Engineer: A glutamine on a strand, with a histidine, a tryptophan and a leucine close by in sequence, marks this site on a DUF3024 domain-containing protein from Desulfuromonadia. The binder is a helical minibinder of 82 residues.

The target sequence, possibly one domain of the protein: MRRMSTVMELPELLKKRAEKLLFTFCQQAADDEFRPRHIRYRIEGLHINLYEVRRSAQNPEQHKQLPMAKLRYSPELNQWTLHHQNGEHWQLYLNITPTLELSKLFSAIQQDPLGFFWQE

The starting binder: EEEEFEELEEALLSEVGGELEEEDRELLKMLLKDLRRMMKRAPPAYRRELIEYMRTFLASSPKYARKILRAHAEFKKERAAQ

Analyst: That glutamine is the target's Gln91. The binder lays helices 3 and 4 across the strands around it and the adjoining loops. Every structure here, and every gain, loss or tie, is a computational estimate rather than a measurement.

Engineer: Take F57M/A59L/E74D. In the binder's helix 3, Phe57 grazes target Gln91 and Ala59 grazes target His89, while Glu74 in helix 4 has no steady contact. Which way does binding move?

Analyst: Sharply downward, the prediction says, and no reliable complex emerges. Such faint original contacts don't explain the loss, and the changes can't be separated.

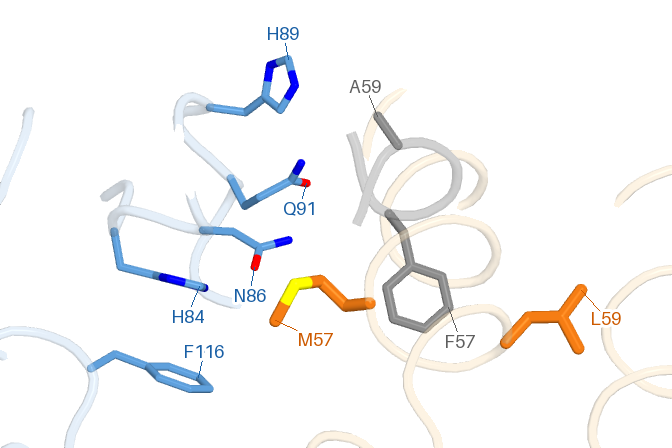
F57M and A59L near target His89 and Gln91, with old side chains gray, new ones orange and target residues blue. Dashes in these pictures mark polar contacts in a single prediction; some don't hold up in repeat predictions, and the text doesn't count them.

Engineer: E49P replaces the helix 3 glutamate that forms a salt bridge with target Arg72. Is binding preserved, improved or reduced?

Analyst: Greatly reduced in the prediction, with no trustworthy placement. Proline removes the charge, but it also lacks the backbone NH that a helix needs, so it probably distorts helix 3.

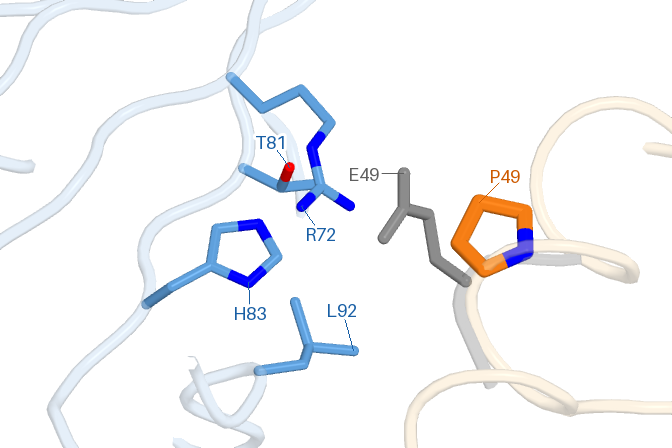
E49P, laid onto the earlier design's pose, with target Arg72, Thr81, His83 and Leu92.

Engineer: In L50Y, the old helix 3 leucine only brushes target Leu92 and Leu94. Does the mutant retain, exceed or fall short of the running best's binding?

Analyst: It is predicted to fall far short, and its position on the target becomes uncertain. Leu50 may occupy a closely fitted space that suits tyrosine's ring and hydroxyl poorly.

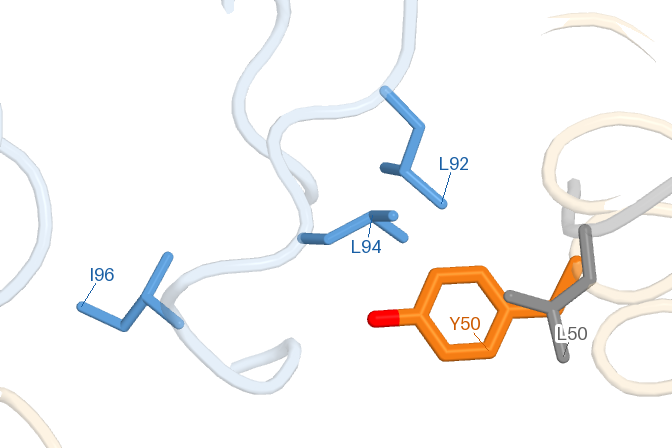
L50Y beside target Leu92, Leu94 and Ile96.

Engineer: Consider L35E/S60Q/F75M. Leu35 in helix 2 rests on target Leu94, Ser60 in a loop hydrogen-bonds to target Asn86, and Phe75 in helix 4 lies against target Asn95. Is affinity lost or gained?

Analyst: Much predicted affinity is lost, with no dependable binding arrangement. Putting a carboxylate against a leucine is a plausible cause, though either of the other changes could contribute.

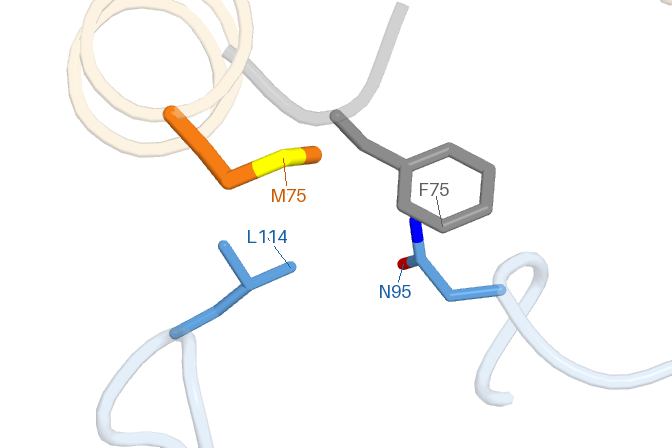
F75M, laid onto the earlier design's pose, with target Asn95 and Leu114.

Engineer: L50I/A59N/S60D alters Leu50, lightly touching target Leu92 and Leu94; Ala59, skimming target His89; and Ser60, bonded to target Asn86. The effect on binding?

Analyst: Negative, and strongly so in the model. Asp60 keeps the hydrogen bond and Asn59 still skims the histidine, while Ile50 loses steady contact. These small shifts hardly account for so large a drop.

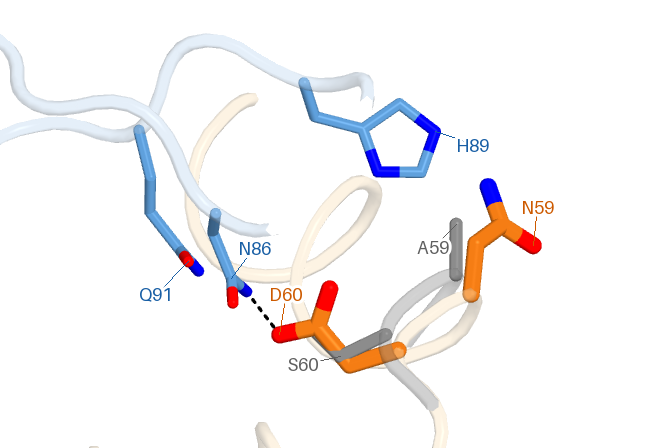
S60D and A59N with target Asn86, His89 and Gln91.

Engineer: F75L alone replaces the ring lying against target Asn95. Is it worth keeping for binding?

Analyst: Not especially; computed binding barely changes, so the starting design remains the running best. Leu75 contacts target Asn95 and adds Leu114, while binder Tyr46 slips off target Leu92. An aromatic ring seems unnecessary at 75.

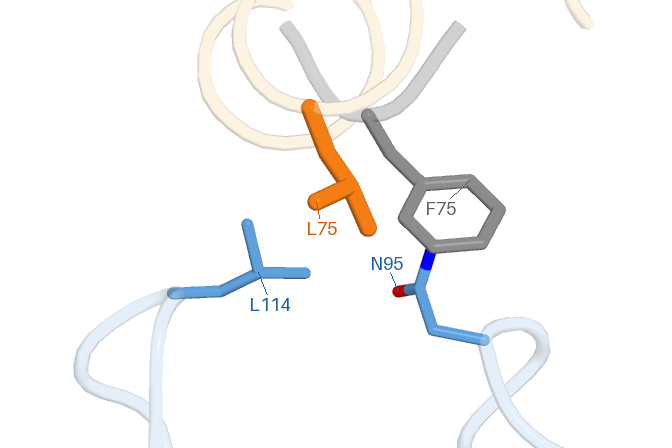
F75L with target Asn95 and Leu114.

Engineer: Now L31V/A45G/Y64F. Leu31 in helix 2 grazes target Leu94, and Ala45 in helix 3 sits against target Glu76 and Leu77. Tyr64 in helix 4 packs against target His84 and Asn86, hydrogen-bonding to His84 and the Gln85 backbone. Which direction does binding take?

Analyst: Downward, as modelled. Phe64 keeps the packing without the hydrogen bonds, Val31 loses steady contact, and Gly45 hardly reaches its partners. Binder Ile68 also leaves target Gln91. Each change trims a side chain, and glycine tends to loosen helices, so the cost may be shared.

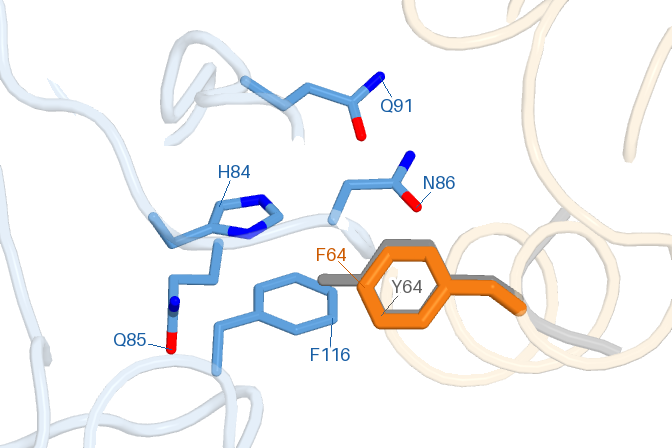
Y64F with target His84, Gln85 and Asn86.

Engineer: E49L puts leucine in place of the glutamate paired with target Arg72. Does that preserve, improve or reduce binding?

Analyst: It improves predicted binding, and this mutant becomes the running best. Leu49 lightly touches target Arg72, Thr81, His83 and Leu92. Binder Glu52 takes over the salt bridge, while Tyr46 loses its contact with target Leu92. Leucine favors a helix and probably suits this partly nonpolar recess, with a neighbor supplying the charge.

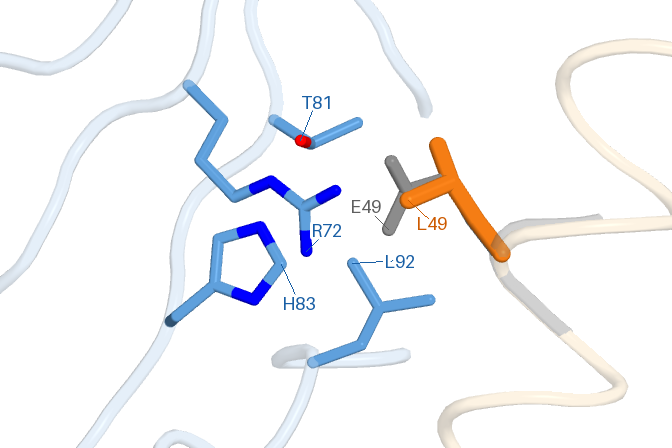
E49L with target Arg72, Thr81, His83 and Leu92.

Engineer: On that background, try Y53F. Tyr53 in helix 3 lies across target Gln91, Leu92 and Leu94, and its backbone hydrogen-bonds to Gln91. Does the mutant match, exceed or trail the running best?

Analyst: It matches it in computed binding and isn't adopted. Phe53 keeps all those contacts, so the hydroxyl looks dispensable. Binder Thr56 switches from packing against target Gln91 to hydrogen-bonding with it.

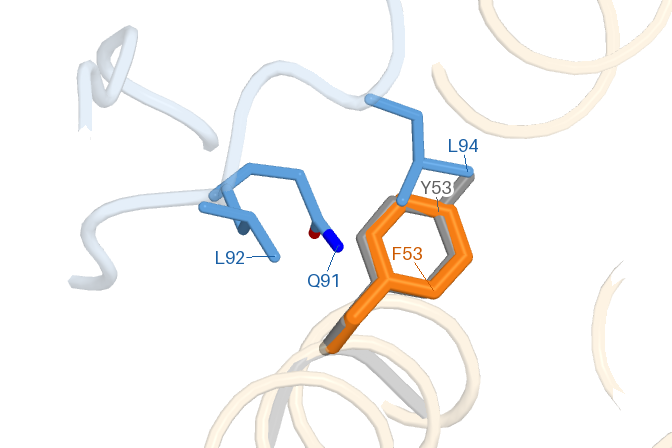
Y53F with target Gln91, Leu92 and Leu94.

Engineer: P44A changes a proline at the start of helix 3 that has no steady target contact. Does affinity rise or fall?

Analyst: Neither, by the prediction, so Pro44 stays. Alanine makes no steady contact either, and a helix's first turn generally accepts both residues.

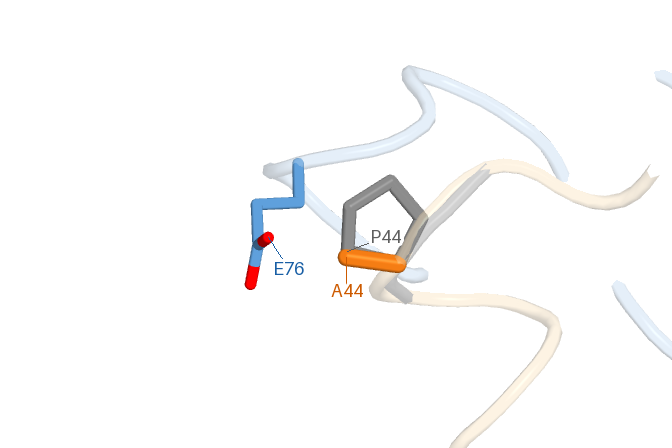
P44A with target Glu76.

Engineer: L49Q replaces the leucine that brushes target Arg72, Thr81, His83 and Leu92. What's the effect?

Analyst: Negative, in the prediction. Gln49 packs against target Thr81 and hydrogen-bonds to it, and binder Tyr46 gains contact with target Leu77. The new bond may not repay the cost of stripping water from an amide, which fits leucine also outperforming glutamate here.

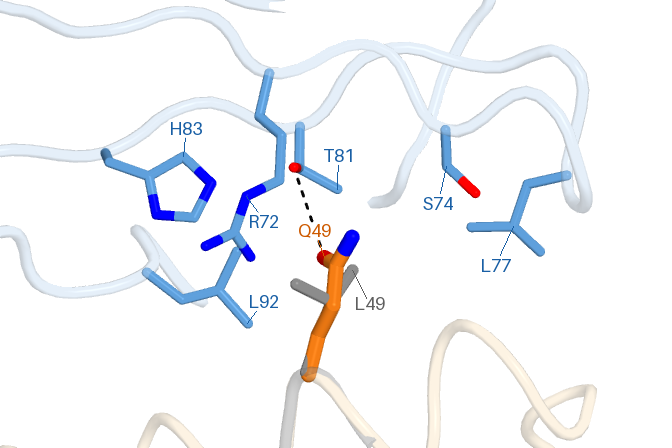
L49Q with target Arg72, Thr81, His83 and Leu92.

Engineer: Y53D swaps out the ring that covers target Gln91, Leu92 and Leu94. Would it be worth adopting?

Analyst: No, modelled binding declines. Asp53 keeps the backbone bond and contact with target Gln91 and Leu92, even adding hydrogen bonds to Gln91 and the Leu92 backbone, but it no longer reaches Leu94. Since phenylalanine is tolerated, nonpolar coverage seems to matter more than extra polar bonds.

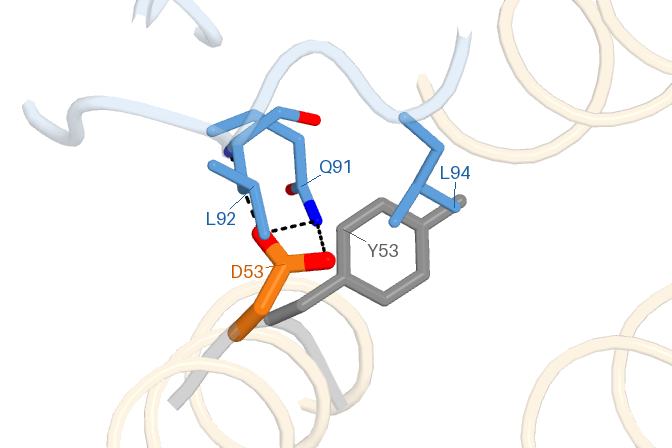
Y53D with target Gln91, Leu92 and Leu94.

Engineer: R48I/Y53K/T56E lies entirely in helix 3. Arg48 forms a salt bridge with target Glu76, Tyr53 covers target Gln91, Leu92 and Leu94, and Thr56 rests against target His89 and Gln91. Where does binding go?

Analyst: Steeply downward in the prediction, leaving no credible docked structure. A salt bridge is removed and charges enter the middle of the interface. Lysine may share aspartate's problem at 53, but this mutant doesn't isolate it.

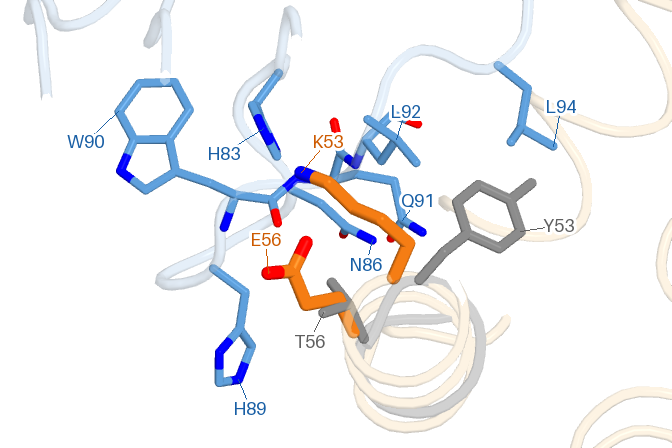
Y53K and T56E, laid onto the earlier design's pose, with target His89, Gln91, Leu92 and Leu94.

Engineer: Next is Y46L/K67F/F75Q. Tyr46 in helix 3 contacts target Pro98. In helix 4, Lys67 lies along target Phe116 and hydrogen-bonds to the Gly115 backbone, and Phe75 meets target Asn95. Is binding preserved, improved or reduced?

Analyst: Heavily reduced, as computed. Leu46 and Phe67 keep their packing partners, but the bond to target Gly115 disappears, Gln75 shifts from target Asn95 to Leu114, and binder Ile68 leaves target Gln91. Helix 4 may be less well seated, though no single change can be blamed.

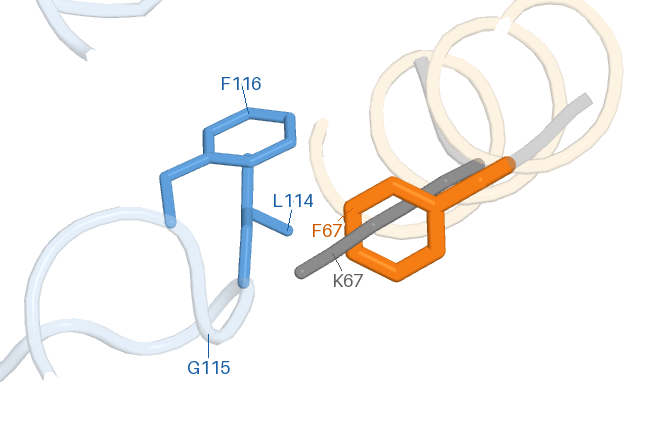
K67F with target Leu114, Gly115 and Phe116.

Engineer: Take Y53F/T56I/Y64M. Tyr53 spans target Gln91, Leu92 and Leu94, and Thr56 touches target His89 and Gln91. Tyr64 contacts target His84, Asn86 and Phe116, with hydrogen bonds to His84 and the Gln85 backbone. Does this retain, exceed or fall short of the running best's binding?

Analyst: It exceeds it in the prediction and becomes the running best, with Leu49 carried along. Phe53 keeps the tyrosine's contacts, Ile56 extends its packing to target Asn86, and Met64 packs only against Asn86, without the hydrogen bonds. Y53F alone is neutral, so the gain probably involves T56I, Y64M or the combination. Isoleucine's larger nonpolar surface may cover the strands better.

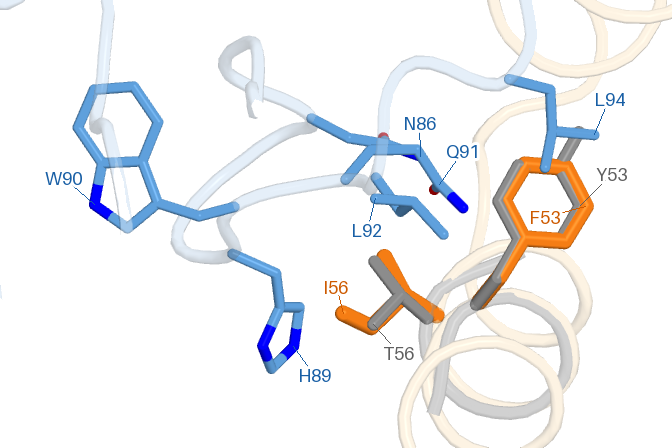
Y53F and T56I with target Asn86, His89, Gln91, Leu92 and Leu94.

Engineer: A45S adds a hydroxyl to the alanine nestled against target Glu76 and Leu77. Is affinity gained or lost?

Analyst: Neither; predicted affinity holds about level, and Ala45 stays. Serine keeps contact with target Glu76 but not Leu77. This edge of the site apparently accepts either small side chain.

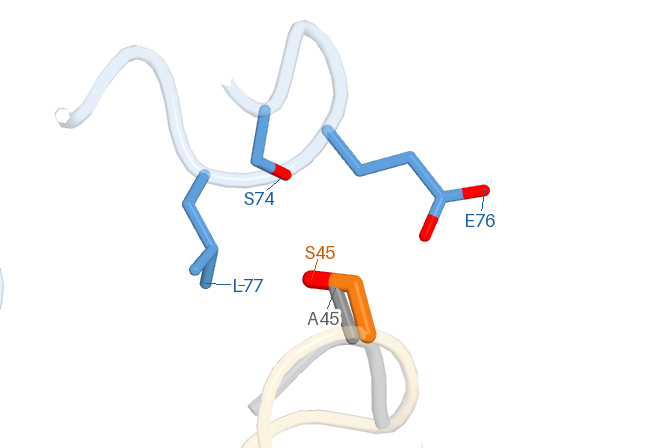
A45S with target Ser74, Glu76 and Leu77.

Engineer: In P43R/Y46I/R48K, Pro43 in the loop before helix 3 touches target Leu77, Tyr46 touches target Leu77 and Pro98, and Arg48 pairs with target Glu76. A verdict on the effect?

Analyst: Neutral, as modelled, so the running best stands. Arg43 and Ile46 both contact target Leu77, but the Pro98 contact goes and Lys48 has no steady partner. The salt bridge to Glu76 seems expendable, perhaps because water competes for it, unless another change compensates.

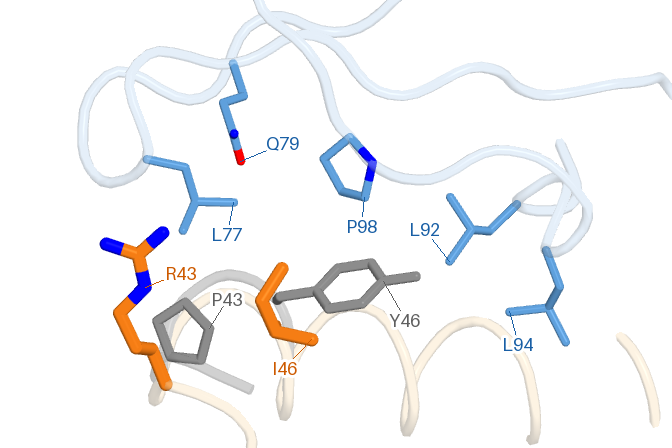
Y46I and P43R with target Leu77 and Pro98.

Engineer: Consider L35I/L49I/M64L. Leu35 rests on target Leu94, Leu49 brushes target Arg72, Thr81, His83 and Leu92, and Met64 meets target Asn86. Is this worth keeping?

Analyst: No, computed binding drops severely, and the binder has no convincing placement. All the changes stay hydrophobic, so shape is the likelier issue. Isoleucine branches next to the backbone and suits helices less than leucine, while leucine is less flexible than methionine. Which matters most is unresolved.

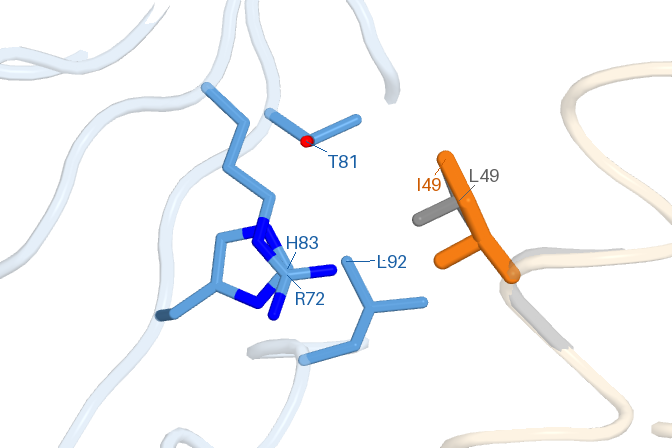
L49I, laid onto the earlier design's pose, with target Arg72, Thr81, His83 and Leu92.

Engineer: S60T/K67Y/A71L changes Ser60, bonded to target Asn86; Lys67, against target Phe116 and bonded to the Gly115 backbone; and Ala71 in helix 4, tucked against target Leu114 and Phe116. Which way does binding move?

Analyst: Far downward in the prediction, with no well-defined complex. Larger side chains at 67 and 71 may crowd the target loop, and threonine may disturb the binder's own loop, but their effects can't be told apart.

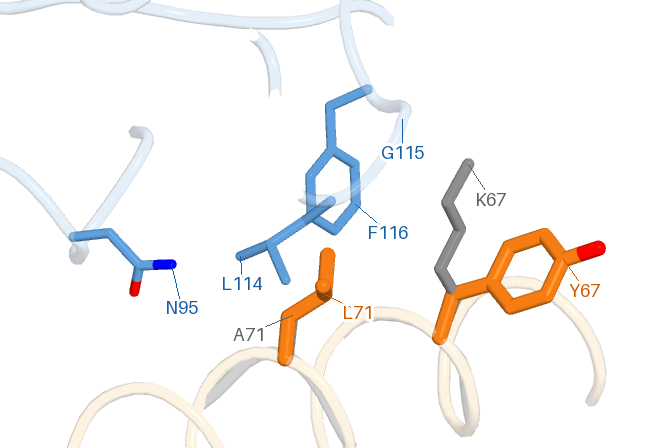
A71L and K67Y, laid onto the earlier design's pose, with target Leu114, Gly115 and Phe116.

Engineer: Which design comes out best overall?

Analyst: The one carrying E49L/Y53F/T56I/Y64M. It is predicted to bind far better than the start, with a confidently modelled interface.

Its sequence: EEEEFEELEEALLSEVGGELEEEDRELLKMLLKDLRRMMKRAPPAYRRLLIEFMRIFLASSPKMARKILRAHAEFKKERAAQ

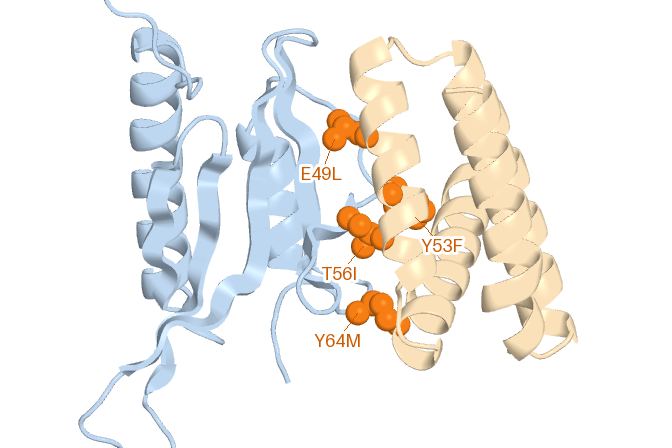
The whole final complex, target pale blue and binder pale orange, with side chains that differ from the start as orange spheres.

Engineer: So what does this target want from a binder?

Analyst: The predictions favor a largely nonpolar helix 3 face over the target's strands. That means an aromatic ring at binder position 53 across target Gln91, Leu92 and Leu94, and leucine at 49, with Glu52 beside it pairing with target Arg72. Ile56 and Met64, near target Asn86, are favored as part of a set.

Around that center, the best model keeps binder Leu35 on target Leu94, Ser60 bonded to target Asn86, and Lys67, Ile68 and a small Ala71 against the target's Leu114 to Phe116 loop, though none of these is tested alone. The edges look more forgiving: binder positions 43 to 46 and 48 accept some substitutions, and 75 takes leucine or phenylalanine.

The predictions disfavor proline or polar side chains at 49, tyrosine at 50 and aspartate at 53. Mutants that add bulk at 67 or replace Ser60 also fare badly, always alongside other changes. Above all, the models discourage trading nonpolar coverage at the center for extra hydrogen bonds.